# Editing a minibinder against a Fis-family transcriptional regulator

The surface covered by this binder ran from a hydrophobic helical patch, across a strand with exposed backbone, to a long helix mixing nonpolar and charged side chains. It belonged to a two-component, sigma54-specific, Fis-family transcriptional regulator from Prolixibacteraceae, possibly just one domain of it.

Target sequence: MKVLVIDDEINFTEEIEEFLLNQGYISFTANNVHKGRAILKSQDIDLLILDVRLKGISGLDILKEVKQSYPKLEVIIVSAHGDMETVITALRNGAIDYLKKPFRHTDIQIAIQRTRKFLDLQRVIKNMEEKTSLISKTCKKRSSAISLAKVNKSRIFWNWP

Starting binder, 63 residues in two helices: MSKIVRIALKLLRIFTNFESAMSIAERFAEEGQDEEEVEEFVEEKLEEALDQLEDVLEEFKSA

Here is the predicted structure of the unmutated complex.
């Protein structure tokens, strides 16, 4: 999983980068929005950890921008000032989680692990579609000579009644 | 076929978002955030998740 941290606090970005490395993630850091946008354009980032307060622009505005431009990108918002309205706005704009600074390493660990679990399960579900499509094509080729269709509705796709 | 996968992905998103919201609520409660605000947040997120689940179920039933 590739993680980008955008925050103008160098001590924070260094701390999070060290944490991500110890967890086995590939990390990138940006201390301003311009560098952050450049990394997003040049790298396939899976998770963005984004501070709300950046010089010249709100991180909530960046959240809207990146979710529109990179729909598959997951975003965790971090902020020193976290009232409930700000949290609600972040979640409504598509953030997967929100952390109020200062937070414990366990808090960010849980948020990152939830994001990884989500992305892993999303990949599994999409892979099942790919596999089912191949089975359906095979069955259609055979069904011009044989009866068919029940293979297309594997029990794997019906995890719920 | 893509209908089933689309529904599964929507369910995954709904449950993930709700889990995140509950984790946020727990952290606010631990930090001493006003109990009524935390309860209102939890109720709003539960209501949103239930509304989204209803929409997914209607899509599934509409075959």
């Amino acid at each position: 999983m590739k993680v980008l941290v955008i925050d103008d606090e160098i001590n924070f970005t260094e701390e999070i980068e060290e944490f991500l490395l110890n967890q086995g993630y590939i990390s990138f850091t940006a201390n301003n929005v311009h560098k952050g946008r450049a990394i997003l354009k040049s790298q396939d980032i899976d998770l963005l950890i984004l501070d709300v307060r950046l010089k010249g622009i709100s991180g909530l505005d960046i959240l809207k921008e990146v979710k529109q431009s990179y729909p598959k990108l997951e975003v965790i918002i971090v902020s020193a000032h976290g009232d409930m309205e700000t949290v609600i706005t972040a979640l409504r704009n598509g953030a997967i989680d929100y952390l109020k600074k200062p937070f414990r390493h366990t808090d960010i660990q849980i948020a990152i692990q939830r994001t990884r679990k989500f992305l892993d399960l999303q990949r599994v579900i999409k892979n099942m579609e790919e596999k089912t499509s191949l089975i359906s094509k095979t069955c259609k080729k055979r069904s011009s000579a044989i009866s068919l269709a029940k293979v297309n509705k594997s029990r794997i796709f019906w995890n719920w009644p | 076929m893509s209908k089933i996968v689309r529904i599964a992905l929507k369910l995954l998103r709904i449950f993930t978002n709700f889990e995140s919201a509950m984790s946020i609520a727990e952290r606010f409660a631990e930090e001493g955030q006003d109990e009524e605000e935390v309860e209102e947040f939890v109720e709003e997120k539960l209501e949103e998740a239930l509304d989204q689940l209803e929409d997914v179920l209607e899509e599934f039933k509409s075959a």

Every structure and every effect on binding here came from calculation, not experiment. Each mutant was built on the parent sequence, meaning the best design up to that point. Edited positions always belong to the binder.

## 1. F28->H/E48->D

Computationally, the binder carrying F28->H/E48->D bound comparably to the parent sequence. F28 had rested against target M84 and V87. Histidine kept M84 and traded V87 for a hydrogen bond to the target's G82 backbone, perhaps an even exchange. Position 48 made no steady contact either way.

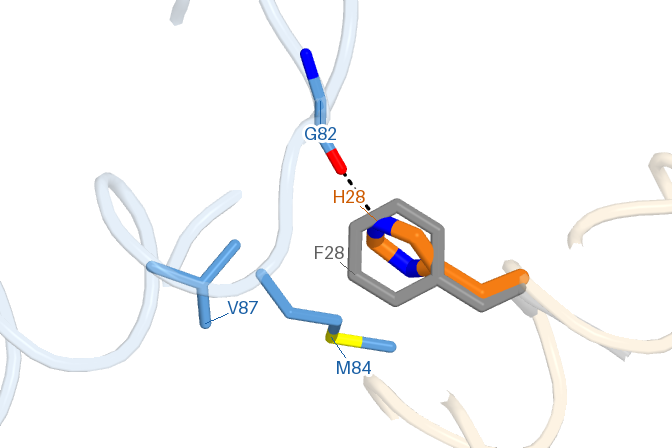
F28->H near target G82, M84 and V87, with the old side chain gray, the new one orange and target residues blue. Throughout, dashed lines are the polar contacts of just the one model drawn; the text counts only contacts that most of the models share.

## 2. A8->Q/F28->A

Carrying A8->Q/F28->A, the binder was predicted to bind worse than the parent sequence. Q8 touched target I125 just as alanine had, but A28 reached neither M84 nor V87. Uncovering that hydrophobic patch was the likelier cost.

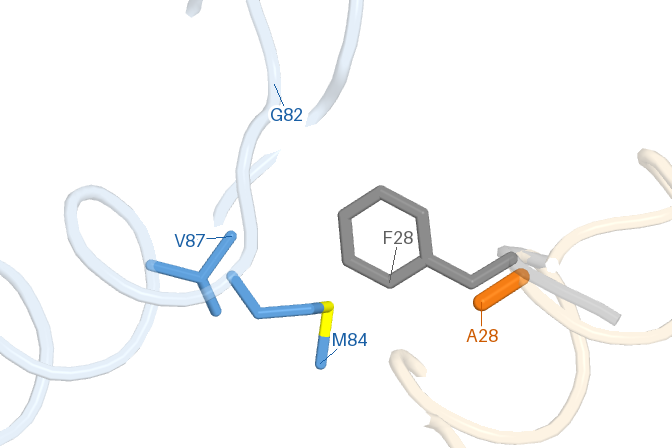
F28->A beside target G82, M84 and V87.

## 3. A8->M/E44->L

With A8->M/E44->L in place, modelled binding was stronger, and this mutant became the parent sequence. M8 kept target I125 and extended to M128. L44 settled against target I88, which glutamate had only grazed, and binder E48 gained a salt bridge to target R92. Both edits put nonpolar side chains on nonpolar surface, so either could have helped.

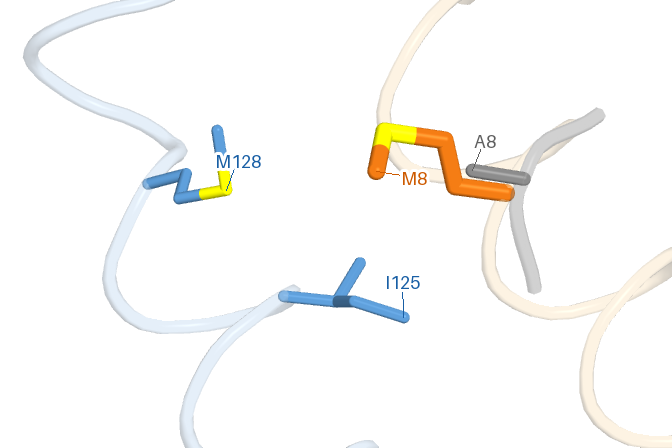
A8->M with target I125 and M128.

## 4. L9->M/S20->D

The predicted change for L9->M/S20->D was a large drop in binding, with no reliable pose. L9 had lain against target Q122, I125 and K126, while S20 had hydrogen-bonded to the I96 backbone. Aspartate cannot donate a hydrogen bond as serine does and may have been repelled by target D97, but without a pose this remained a guess.

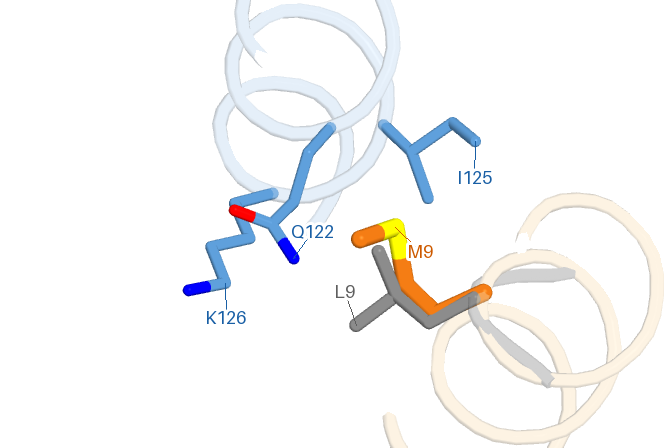
L9->M laid onto the earlier design's pose, with target Q122, I125 and K126.

## 5. T16->I/V38->F

The T16->I/V38->F mutant was the weaker binder in the model. I16 kept threonine's contacts with target I96, R114 and F118, and F38 touched M84 as valine had. Elsewhere, binder E19 stopped packing against target R114, and binder Q33 left M84. The added bulk may have disturbed these neighbours.

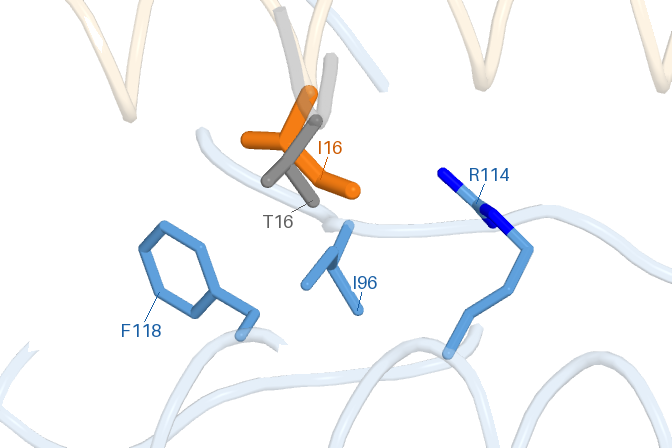
T16->I among target I96, R114 and F118.

## 6. F28->Y/E31->A

Given F28->Y/E31->A, the binder was expected to bind better, and both edits were carried forward. Y28 held target M84 and V87, hydrogen-bonded to the G82 backbone and reached K100. It thus combined phenylalanine's packing with the polar contact histidine had made, a plausible source of the gain. A31 gave up only glutamate's marginal contact with K100, though its contribution was not separated.

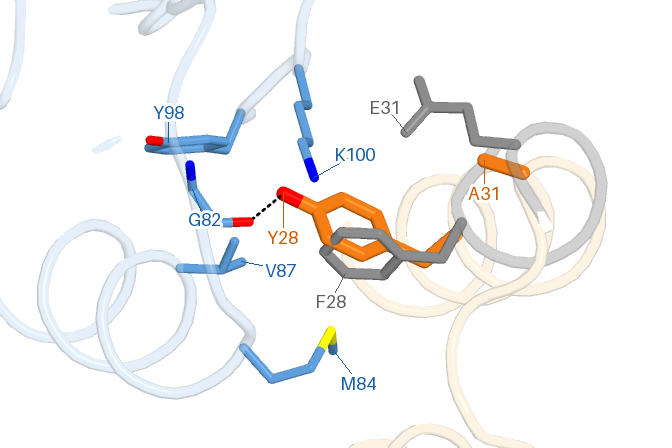
F28->Y/E31->A with target G82, M84, V87, Y98 and K100.

## 7. R27->M/L44->E

In the calculation, R27->M/L44->E compared very unfavorably with the parent sequence. R27 had formed a salt bridge with target D97 and a hydrogen bond to the Y98 backbone. Methionine lay along Y98, L99 and K100 but replaced neither bond. E44 abandoned target I88 to pair with R92, while binder E48 lost its own bridge there. Both positions probably paid a price.

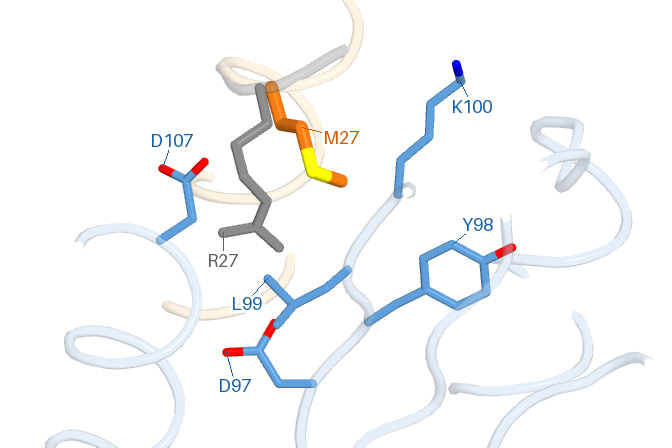
R27->M with target D97, Y98, L99, K100 and D107.

## 8. I4->V/F41->R

Carrying I4->V/F41->R, the binder was predicted to bind far worse, and it could not be placed with confidence. I4 had made no steady target contact, whereas F41 had sat among target M84, V87, I88 and L91. Burying a charge in that greasy patch was the more likely problem.

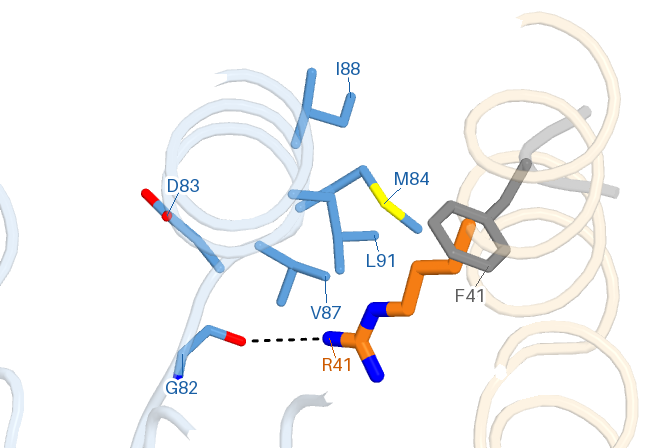
F41->R with target G82, D83, M84, V87, I88 and L91.

## 9. E19->Q/F41->Y

With E19->Q/F41->Y in place, computed binding was weaker. Q19 still leaned on target R114 but, being neutral, lost the salt bridge. Y41 kept phenylalanine's partners while bringing a hydroxyl into nonpolar surroundings, and binder K45 lost touch with target L91. Either edit could have explained the decline.

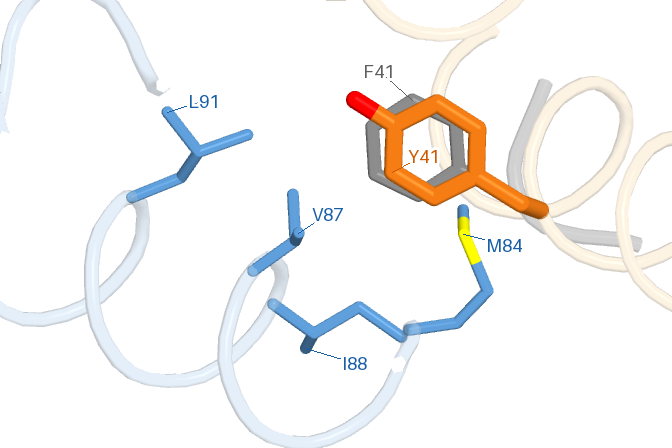
F41->Y against target M84, V87, I88 and L91.

## 10. I4->V/L44->I

For I4->V/L44->I, predicted binding was essentially unchanged, and the parent sequence stayed. Position 4 remained off the interface, and I44 covered target I88 as leucine had. The tolerance of V4 here also pointed to R41 as the trouble in mutant 8.

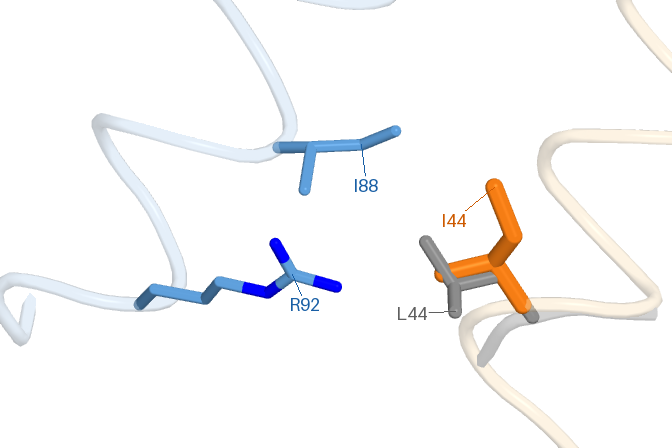
L44->I near target I88 and R92.

## 11. E26->G/K45->M

The E26->G/K45->M mutant was the stronger binder in the model and became the parent sequence. K45 had touched target L91, whereas M45 lay against I88, and binder R27 regained a contact with target L99. An uncharged, flexible chain plausibly suited this hydrophobic patch. Position 26 made no steady contact before or after, so the contacts did not explain any part glycine played.

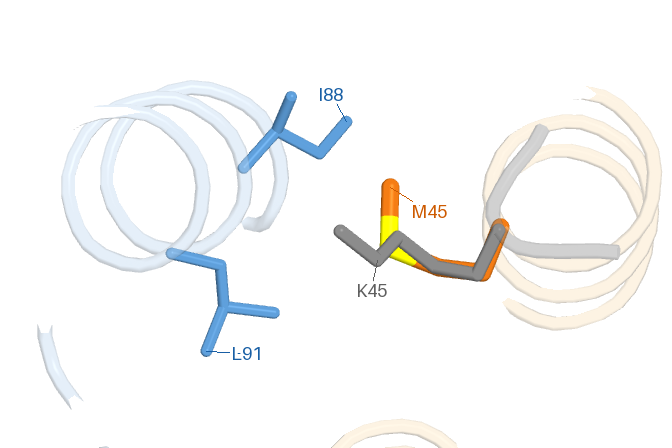
K45->M with target I88 and L91.

## 12. L9->D/Y28->L

Given L9->D/Y28->L, the binder was expected to bind much worse. D9 hydrogen-bonded to target Q122 but lost leucine's packing there and on I125 and K126. L28 kept only target M84, giving up V87, K100 and the G82 hydrogen bond. One new polar bond apparently could not repay losses at two separate sites.

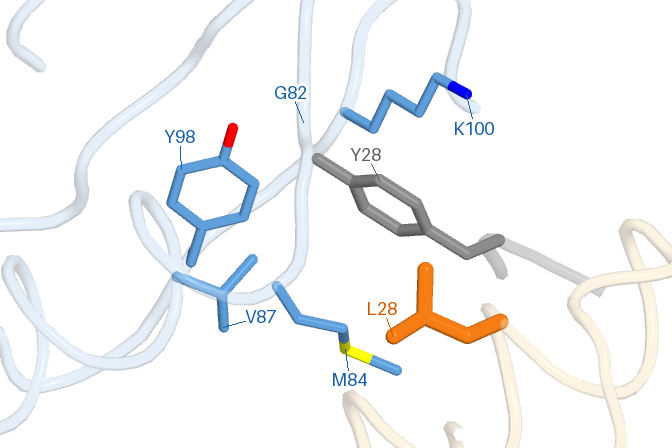
Y28->L with target G82, M84, V87, Y98 and K100.

## 13. V5->T/F15->I

Computationally, the binder carrying V5->T/F15->I bound about as well as the parent sequence. T5 lost valine's contacts with target I125 and M128 but stayed on E129 and added a hydrogen bond to it, which may have compensated. Neither residue at position 15 engaged the target steadily.

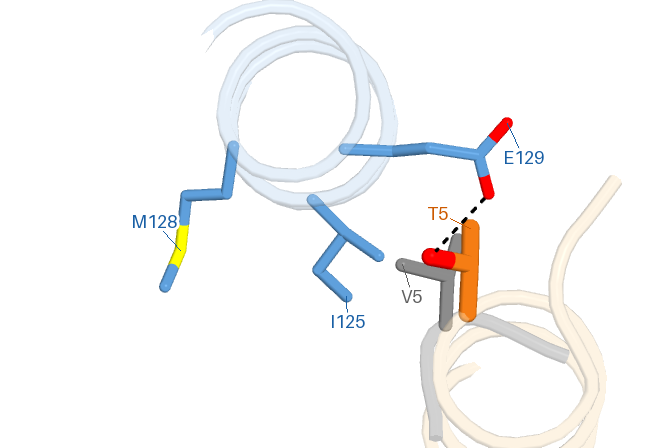
V5->T beside target I125, M128 and E129.

## 14. L57->R/F60->Y

Carrying L57->R/F60->Y, the binder was predicted to bind like the parent sequence. Both positions lay late in its second helix and made no steady target contact before or after, which probably explained why even a new charge mattered little.

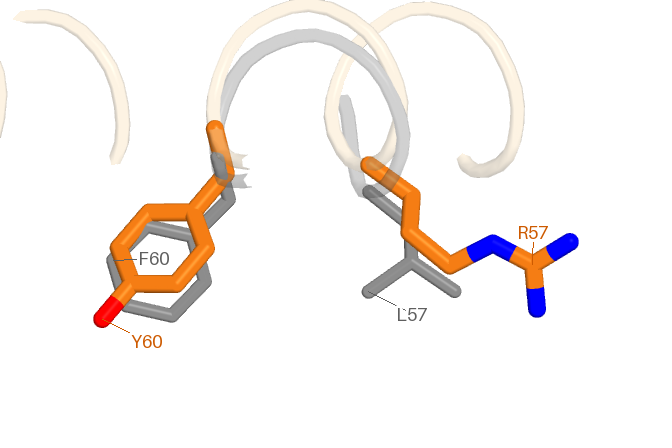
L57->R/F60->Y, with no target residue close enough to draw.

## 15. Q33->L/M45->I

With Q33->L/M45->I in place, modelled binding was far weaker. L33, in the binder's loop, touched target M84 as glutamine had. I45 lost I88 and only brushed L91, suggesting that a shorter, branched chain lacked methionine's reach. That alone hardly explained so large a drop, and the loop edit may have shared in it.

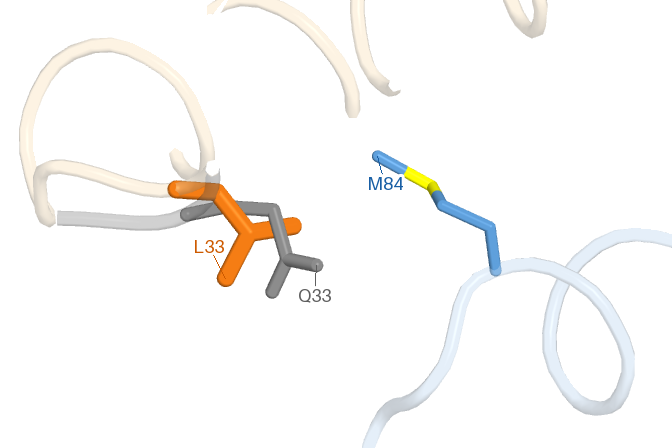
Q33->L next to target M84.

## 16. A21->L/L44->F

The predicted change for A21->L/L44->F was a steep decrease in binding. L21 lost alanine's faint contact with target L91, while F44 kept I88 and added R92. Elsewhere, binder F41 left target L91, binder Q33 left M84, and the bridge from binder E19 to target R114 broke. The larger side chains may have shifted the helices' fit.

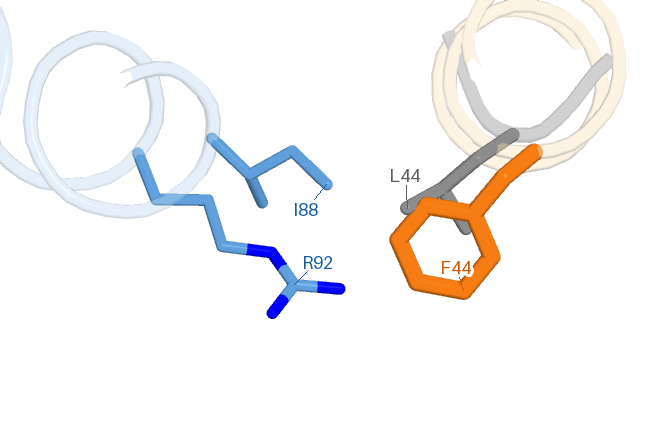
L44->F with target I88 and R92.

## 17. S20->P/L44->F

The S20->P/L44->F mutant was by far the weaker binder in the model. P20 touched target D97 and R114 but lost serine's hydrogen bond to the I96 backbone, and proline also tends to bend helices. F44 again spanned target I88 and R92, while binder M45 moved from I88 to L91. Since F44 never appeared alone, its share stayed uncertain.

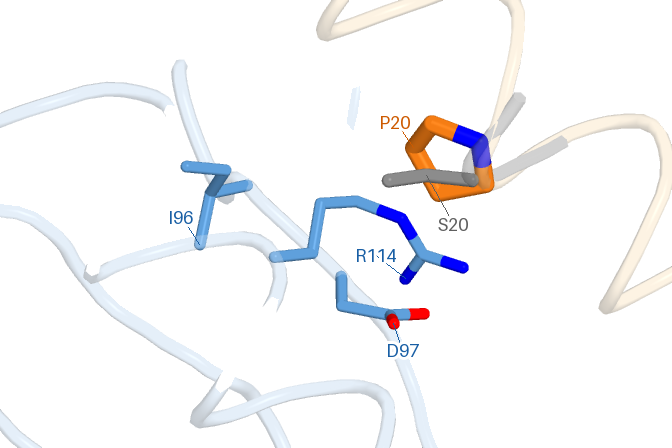
S20->P with target I96, D97 and R114.

## What this target wants from a binder

The best design was mutant 11, carrying A8->M/E26->G/F28->Y/E31->A/E44->L/K45->M. It had a confidently modelled interface and was predicted to bind far better than the start.

Final sequence: MSKIVRIMLKLLRIFTNFESAMSIAGRYAEAGQDEEEVEEFVELMLEEALDQLEDVLEEFKSA

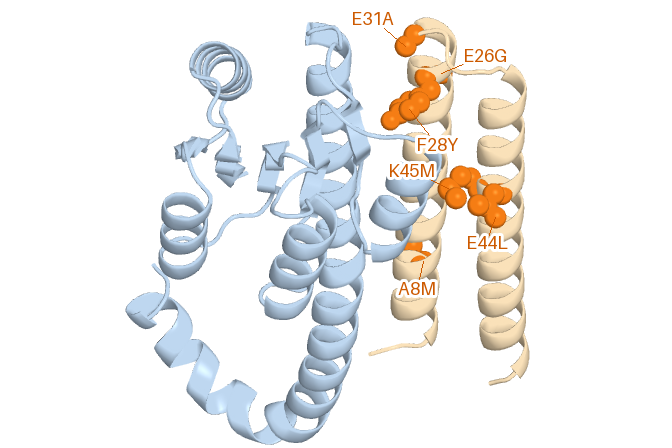
The final complex, with the target pale blue, the binder pale orange and side chains that differ from the start as orange spheres.

The predictions favored nonpolar cover on two patches. On the target's M84, V87, I88 and L91, that meant phenylalanine at binder position 41, leucine or isoleucine at 44, methionine at 45, and tyrosine at 28, which also bonded to the G82 backbone. Along the target's long helix, it meant binder M8 and L9 around I125. Binder L12 and I24 also packed on these surfaces but were never varied.

Between the patches, the favored designs kept specific polar pairs: binder S20 with the target's I96 backbone, binder R27 with target D97 and the Y98 backbone, and binder E19 with target R114. Binder R13, E30 and E48 added salt bridges to target E74, R104 and R92.

Because edits came in pairs, the warnings are inferences. The predictions disfavored charge at binder positions 9, 41 and 44, alanine or leucine at 28, isoleucine at 45, and replacing S20 or R27. They also went against extra bulk at 16, 21 and 38, or an aromatic ring at 44, even where the new side chain still touched the target.